Researcher: An aspartate in a loop of our target, a DUF1659 domain-containing protein from Lactobacillus iners, faces the light chain of an antibody Fv.

The target sequence is: MKMKTKTVSQKVEYIFINPKYDEGEKVFTFKNLKPDADYASVVNVGKAIAKLHKGDSFKNATLIQSNEIIAE

The starting Fv is: VH: QVQLVQSGAEVKKPGASVKVSCKASGYTFTFSFMNWMRQAPGQGLEWMGWIFIYNGNTKYADKFQGRVTFTLDTSISTAYMELSRLRSDDTAVYYCARGPGQKLWRLVYWGQGTLVTVSS VL: DVVMTQSPLSLPVTLGQPASISCRSSQSLVNKKGINRLHWYLQKPGQSPQLLIYKASNRESGVPDRFSGSGSGTDFTLKISRVEAEDVGVYYCMQFLDDTITFGQGTKLEIK

Structure prediction before any mutation:
């Protein structure tokens, strides 16, 4: 029996730090990210978003994948 | 255990500058803020500002804007506060303080304090 | 600038009796999410300040139940139901509405 995985959905959570946020951070979720997304481009989007909001610092992008495990 | 160890007491003349160091040891969060406070003899706490350890961004209290500079040397886990054009009413104990994370209101780690005396 | 005013500035209390400290701000400390950005610290003699109450009414871990905070907007109160000898020190309210901090003048609690 051969086992395969297939990514069925992918999202990214962008985390920004600003002392004005109640817990010191804010999370922005970008849903429906293509499975083959370029990670450098994902990070650059997060950095660009931070520049649009006064006082925000981009912390990281967290990729969340849902994968099917398929038996053949 | 996080510890903040500050530099020793200083005696300065009016018009001089002082640079107080604050060395962190133990567990250190890179996404946190180092705050600086002072307390003049017999007086209450006064916030001077913060520096964001991650990127060096600063916020200074209006009273100190133009006289205070916060810097970092991350290679030795040390923050610095420099106060220029000292006056006699700058005599105080200076503290660095931070929390375990990015919550600015949760100041649970404090340095031991650095007495700066400004006298003629 | 947000101005923080504490009352009283000196508070002599008989051991075992209640104590109450008032803190008033020049502007509302409620943020966009309805959270009161007001905190209480205690500085015991010869020690660094320690956090007692955060966001007006939440006790920090390890703080005894005899400490409670209340209030909203511009008026806040710290209460000690039964004062103990270890409660001696200077109490500060602290605002953190945006990205700056302001302390109240301090209230010195003493056992009389």
């Amino acid at each position: 029996m051969k086992m395969k995985t297939k990514t069925v959905s992918q999202k990214v959570e962008y985390i920004f730090i600003n002392p004005k946020y109640d817990e010191g951070e804010k999370v922005f979720t970008f849903k429906n990210l293509k499975p083959d997304a370029d990670y450098a481009s994902v990070v650059n989007v997060g950095k660009a978003i931070a520049k649009l909001h006064k006082g925000d610092s981009f912390k990281n992008a967290t990729l969340i994948q849902s994968n099917e495990i398929i038996a053949e | 255990q996080v510890q903040l160890v500050q530099s020793g007491a200083e005696v300065k003349k009016p018009g001089a500058s002082v640079k107080v160091s604050c060395k962190a040891s133990g567990y250190t969060f890179t996404f946190s803020f180092m705050n600086w406070m002072r307390q003049a003899p017999g007086q209450g706490l006064e916030w001077m500002g913060w520096i964001f350890i991650y990127n060096g961004n600063t916020k200074y209290a209006d009273k100190f804007q133009g006289r205070v500079t916060f810097t970092l040397d991350t290679s030795i886990s040390t923050a610095y506060m420099e106060l220029s054009r000292l006056r006699s009413d700058d005599t105080a104990v200076y503290y660095c303080a931070r929390g375990p994370g990015q919550k600015l209101w949760r100041l649970v780690y404090w340095g031991q304090g650095t007495l700066v005396t400004v006298s003629s | 600038d947000v101005v923080m005013t504490q009352s009283p500035l000196s508070l002599p209390v008989t051991l075992g009796q209640p104590a109450s400290i008032s803190c008033r701000s020049s502007q509302s400390l409620v943020n966009k999410k309805g959270i009161n950005r007001l905190h209480w610290y205690l500085q015991k003699p010869g020690q660094s300040p320690q956090l007692l109450i955060y966001k007006a009414s939440n006790r920090e871990s390890g703080v005894p139940d005899r400490f409670s905070g209340s209030g909203s907007g511009t008026d806040f109160t710290l209460k000690i139901s039964r004062v103990e000898a270890e409660d001696v020190g200077v109490y500060y309210c602290m605002q953190f509405l945006d990205d700056t901090i302001t302390f109240g003048q301090g209230t010195k609690l003493e056992i009389k």

Modeller: That is target Asp22, numbering sequentially along each chain. All structures and binding effects here are inferred by computation, not observed.

Researcher: Light Arg37 salt-bridges target Asp22 and hydrogen-bonds the Pro19 and Lys20 backbone, while light Asp98 grazes those two residues. How does light R37W/D98Y compare with the start?

Modeller: It is predicted to bind more weakly, with no reliable pose. Losing arginine's bonds may be responsible, though the edits are not separated.

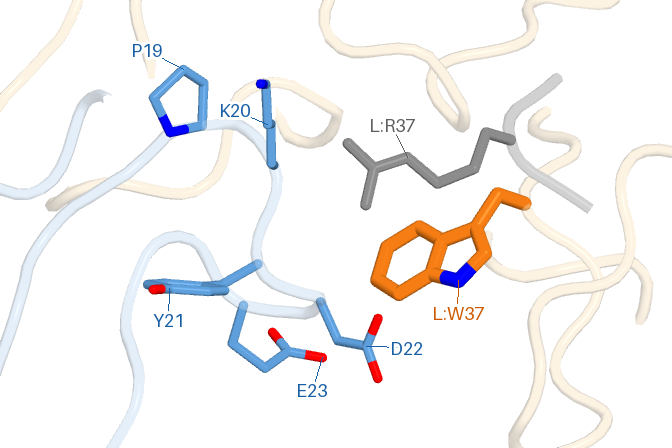
Light R37W beside target Pro19 to Glu23, with the old side chain gray, the new orange and the target blue. The close-ups each come from a single predicted structure, whose polar contacts are dashed; only those that persist from model to model count as bonds in the text.

Researcher: Light Phe96 rests against target Pro19. Does F96S weaken or strengthen the association?

Modeller: It strengthens it in the prediction, and this variant becomes the parent sequence. Serine makes no lasting target contact, so the contacts leave the gain unexplained.

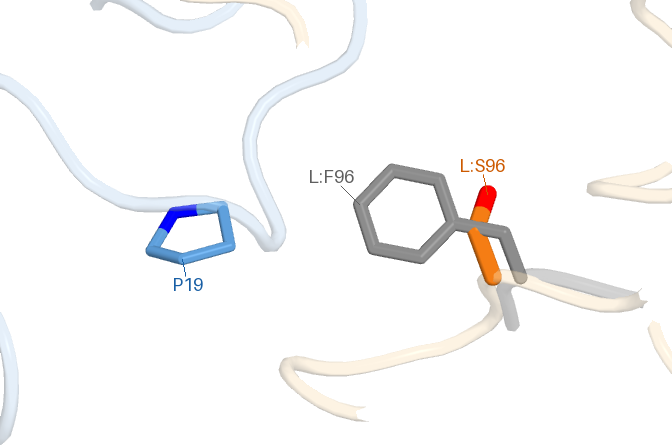
Light F96S beside target Pro19.

Researcher: Heavy Phe31 lies against target Lys59, and light Ile35 against target Asp22. Is heavy F31Y with light I35T likely to reinforce the interaction?

Modeller: Yes, it is predicted to, and both edits carry forward. Both residues keep their packing, and threonine adds a hydrogen bond to Asp22. A hydroxyl plausibly suits that carboxylate better than a hydrocarbon does, but either edit could contribute.

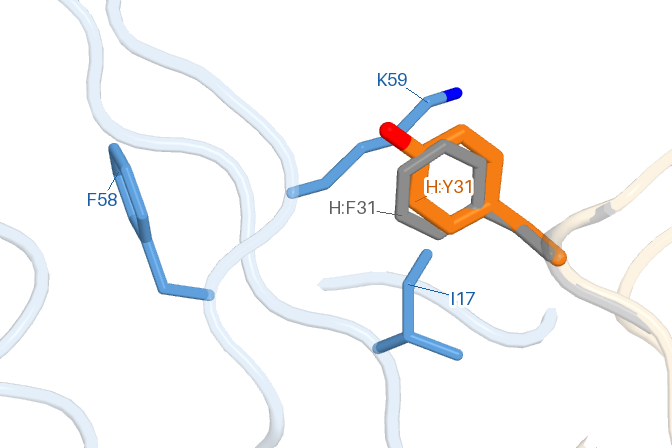
Heavy F31Y beside target Ile17, Phe58 and Lys59.

Researcher: Heavy Gln102 touches target Ile17 and Gly24 and hydrogen-bonds Glu25. Heavy Trp105 brushes target Asp22, which light Thr35 and Arg37 hold. Does heavy Q102N/W105H with light T35K/R37I strengthen binding?

Modeller: No, predicted binding gets far weaker, and no dependable pose emerges. Stripping Asp22 of its partners is a plausible cause.

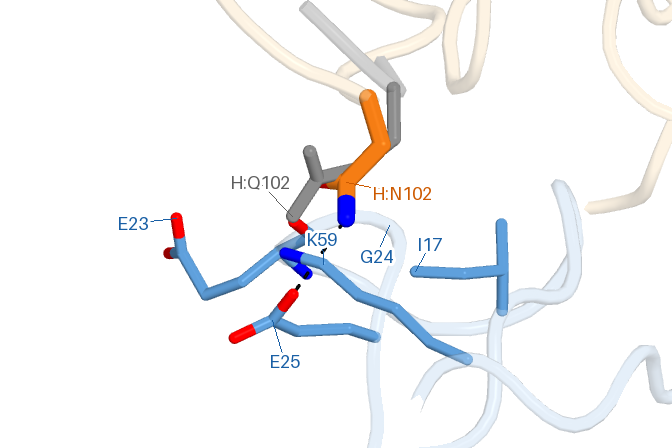
Heavy Q102N beside target Ile17, Gly24 and Glu25.

Researcher: Heavy Phe33 covers target Ile17 and Pro19. Heavy Lys103 and light Lys55 pair with target Glu23, and light Arg37 with target Asp22. What's the verdict on heavy F33M/K103R with light R37W/K55H?

Modeller: Unfavourable, with much weaker computed binding. The pose is uncertain, but charge pairing with both acids may suffer.

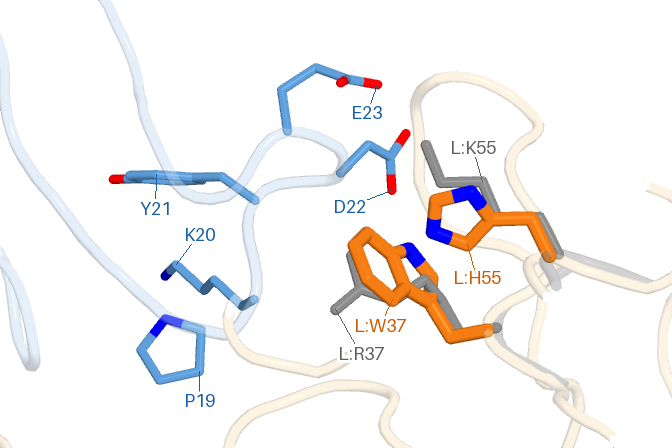
Light R37W/K55H, overlaid on the earlier design's pose, beside target Pro19 to Glu23.

Researcher: Heavy Phe52 contacts target Ile17 and Ser57. How does F52L compare with the parent sequence?

Modeller: It is predicted to bind about as well, and is not kept. Leucine retains only Ile17, but contacts elsewhere may compensate. Heavy Tyr31 reaches target Ile17, heavy Tyr54 hydrogen-bonds the target Phe58 backbone, and heavy Asn57 hydrogen-bonds target Ser57.

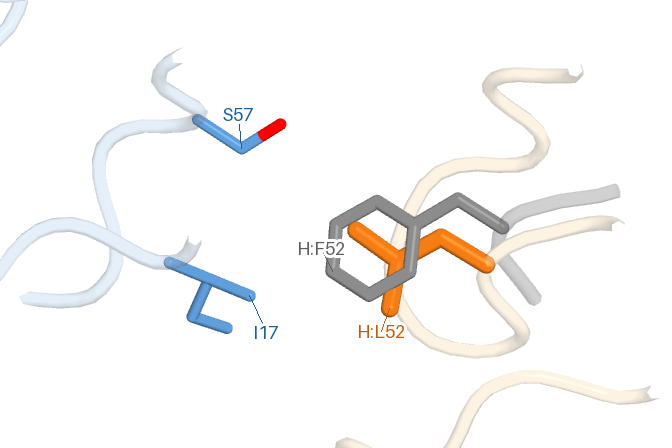
Heavy F52L beside target Ile17 and Ser57.

Researcher: Heavy Phe33 and Leu104 meet target Pro19, while heavy Gln102 and Lys103 bond to target Glu25 and Glu23, respectively. Does heavy F33V/Q102I/K103R/L104W weaken or strengthen the association?

Modeller: It weakens it greatly in the prediction, leaving no trustworthy pose. Shrinking one side chain and enlarging another may spoil the fit around Pro19.

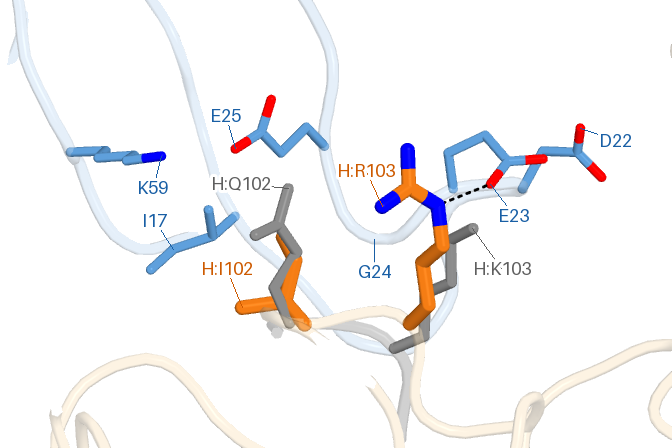
Heavy Q102I/K103R beside target Ile17 and Asp22 to Glu25.

Researcher: Heavy F33G/L104F with light T35V/R37K changes residues that flank target Pro19 and bond to Asp22. Is the interaction likely to be reinforced?

Modeller: No, it is expected to be severely undermined, and the pose is unresolved. Glycine removes a ring, valine lacks threonine's hydroxyl, and lysine cannot reproduce arginine's spread of hydrogen bonds. Any of these could matter.

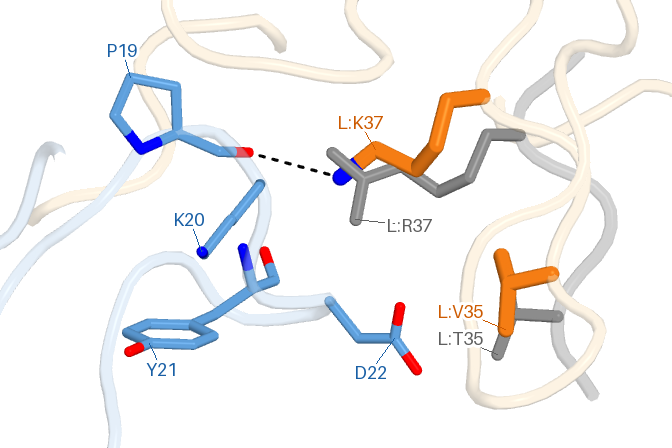
Light T35V/R37K beside target Pro19 to Asp22.

Researcher: Light Lys33 skims target Asp22, and light Thr35 hydrogen-bonds it. Does light K33D/T35I strengthen binding?

Modeller: No, modelled binding gets weaker. Isoleucine packs without the hydrogen bond, and the new aspartate sits near Asp22, probably repelling it. Light Lys55 also stops packing there. A new bond from heavy Gln102 to the target Glu23 backbone apparently cannot compensate.

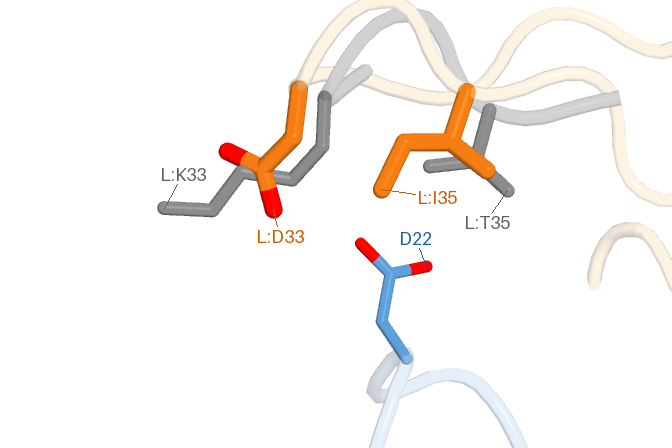
Light K33D/T35I beside target Asp22.

Researcher: Heavy Gln102 lies on target Ile17 and Gly24 and hydrogen-bonds Glu25. How does Q102T alone compare?

Modeller: Predicted binding roughly matches the parent sequence, which stays. Threonine packs against those same residues and trades the Glu25 bond for one to the target Glu23 backbone, perhaps an even exchange. Heavy Tyr31 gains contact with target Ile17, and heavy Trp105 bonds to the target Asp22 backbone.

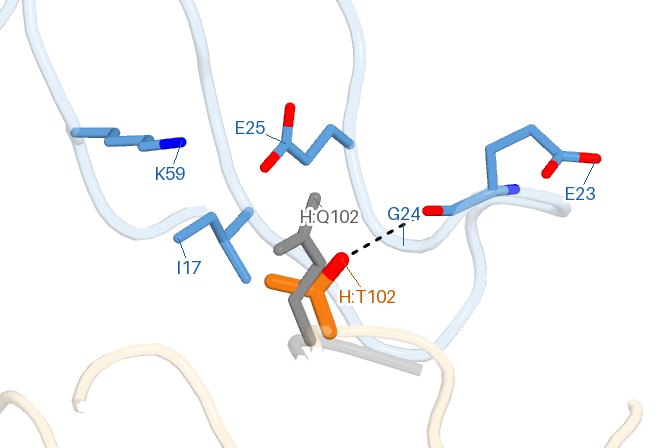
Heavy Q102T beside target Ile17 and Glu23 to Glu25.

Researcher: Take that same glutamine edit, heavy Q102T, with light S96A, where serine has no stable target contact. Is the association weaker or stronger?

Modeller: Neither, by prediction, so the parent sequence stands. Threonine repeats its contacts, and alanine, like serine, stays unengaged. Either small residue seems tolerated.

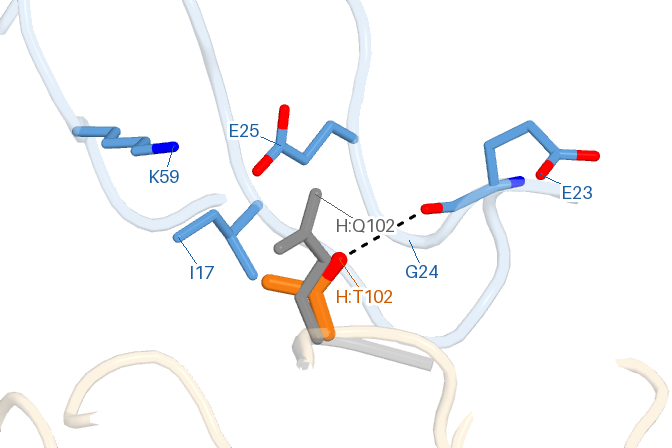
Heavy Q102T beside target Ile17, Glu23 to Glu25 and Lys59.

Researcher: In the parent sequence, light Arg37 bonds to the target backbone from Pro19 to Tyr21, leans on Lys20 and salt-bridges Asp22. Is R37E likely to reinforce the interaction?

Modeller: No, it is predicted to undermine it badly, with no credible pose. This variant isolates the arginine. Glutamate cannot donate those hydrogen bonds and probably repels Asp22.

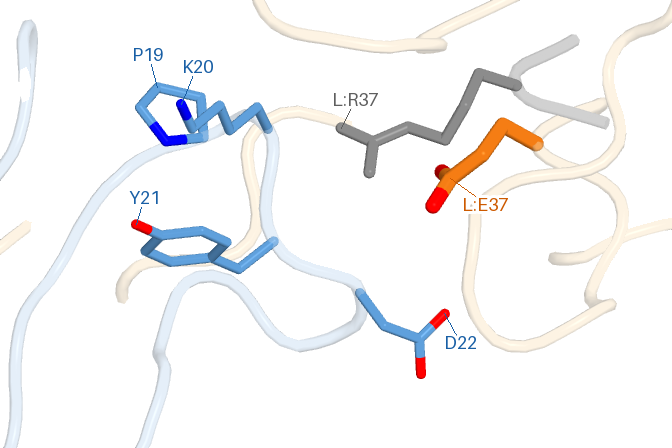
Light R37E beside target Pro19 to Asp22.

Researcher: Heavy Phe52 touches target Ile17 and Ser57, and light Arg37 grips the target loop. Does heavy F52H with light R37F strengthen binding?

Modeller: No, computed binding is far weaker, and the placement is unreliable. Phenylalanine offers the loop neither charge nor hydrogen bonds, a likely cause, although histidine may contribute.

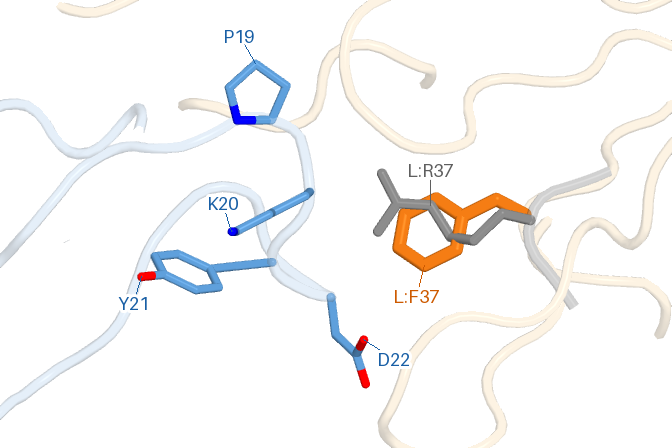
Light R37F beside target Pro19 to Asp22.

Researcher: Heavy Phe52 and Gln102 share target Ile17, heavy Tyr54 grazes target Phe58 and Lys59, and light Lys32 has no persistent contact. What's the verdict on heavy F52L/Y54L/Q102T with light K32S?

Modeller: Favourable: predicted binding improves, making this the parent sequence. Heavy Leu52 meets target Ile17, heavy Thr102 covers target Ile17, Gly24 and Glu25, and heavy Trp105 bonds to the target Asp22 backbone. Heavy Leu54 only brushes the target, and light Ser32 stays unengaged. F52L and Q102T are each about neutral alone, so the other edits or the combination may be responsible. The contacts do not settle which.

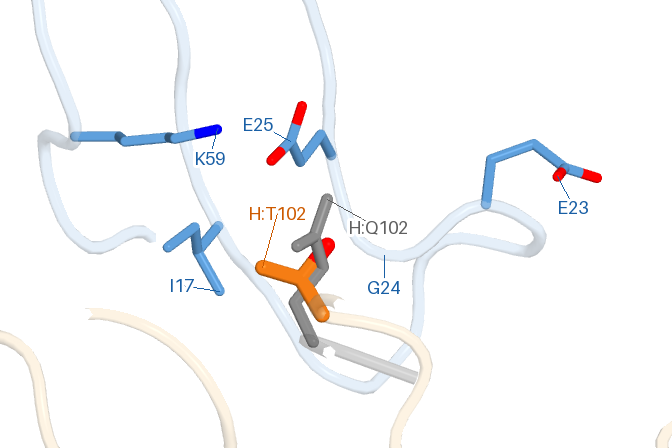
Heavy Q102T beside target Ile17, Gly24 and Glu25.

Researcher: Heavy Leu52 now rests on target Ile17, and light Arg37 still holds the loop. How does heavy L52W with light R37I compare?

Modeller: It is predicted to bind far more weakly than the parent sequence, without a settled pose. Arginine's loss is again suspect, so tryptophan cannot be judged separately.

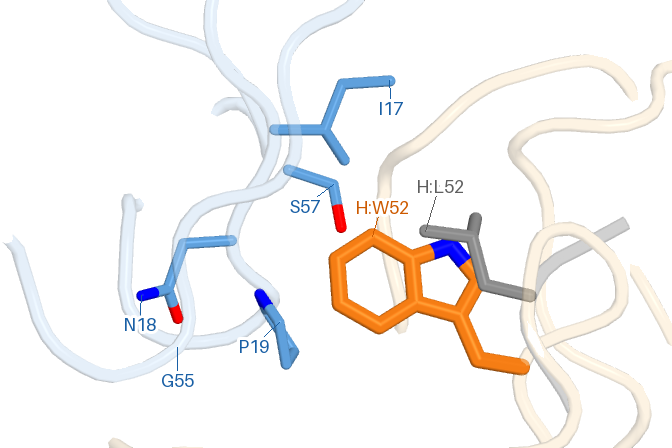
Heavy L52W beside target Ile17, Pro19 and Ser57.

Researcher: Light Lys55 touches target Asp22 and salt-bridges Glu23. Does K55R weaken or strengthen the association?

Modeller: It is predicted to do neither, and is not kept. Arginine preserves both contacts and gains a bond to the Asp22 backbone while heavy Trp105 loses its own, so the changes may cancel.

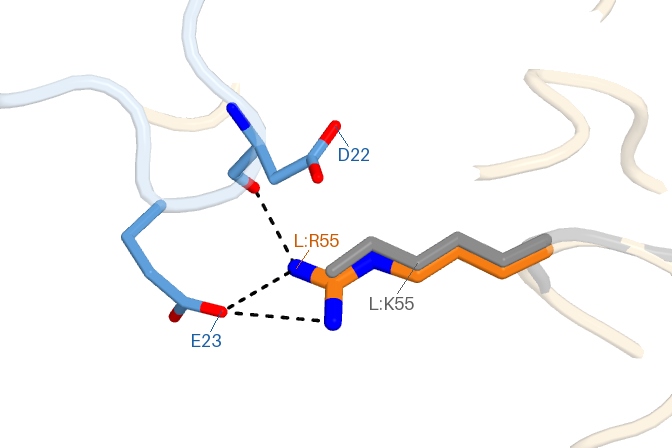
Light K55R beside target Asp22 and Glu23.

Researcher: Which design comes out best overall?

Modeller: The one carrying heavy F31Y/F52L/Y54L/Q102T and light K32S/I35T/F96S. It is predicted to bind far better than the start, with moderate confidence in its interface.

Its sequence is: VH: QVQLVQSGAEVKKPGASVKVSCKASGYTFTYSFMNWMRQAPGQGLEWMGWILILNGNTKYADKFQGRVTFTLDTSISTAYMELSRLRSDDTAVYYCARGPGTKLWRLVYWGQGTLVTVSS VL: DVVMTQSPLSLPVTLGQPASISCRSSQSLVNSKGTNRLHWYLQKPGQSPQLLIYKASNRESGVPDRFSGSGSGTDFTLKISRVEAEDVGVYYCMQSLDDTITFGQGTKLEIK

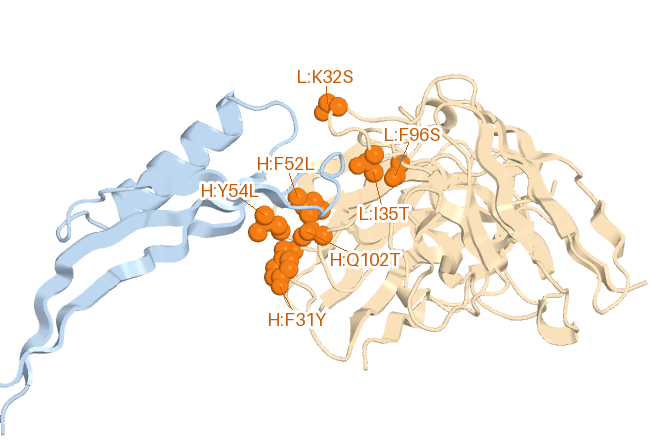
The final complex, with the target pale blue, the binder pale orange and side chains that differ from the start as orange spheres.

Researcher: What does this target want from a binder?

Modeller: The predictions favour positive charges and hydrogen-bond donors around its acidic loop. Light Arg37 is the clearest case, since it reaches both target Asp22 and the loop backbone, and every variant replacing it fares worse. Light Asn31 and Thr35 add polar contacts to Asp22. Heavy Lys103 and either lysine or arginine at light 55 pair with target Glu23.

Target Ile17 and Pro19 appear to suit hydrophobic cover, supplied by heavy Phe33, Trp50, Leu52 and Leu104. Light 96 does better small, while heavy 102 accepts glutamine or threonine. The predictions argue against placing acids near target Asp22 or removing its hydrogen-bond partners. They also discourage replacing heavy Phe33, though that evidence comes only from combined edits.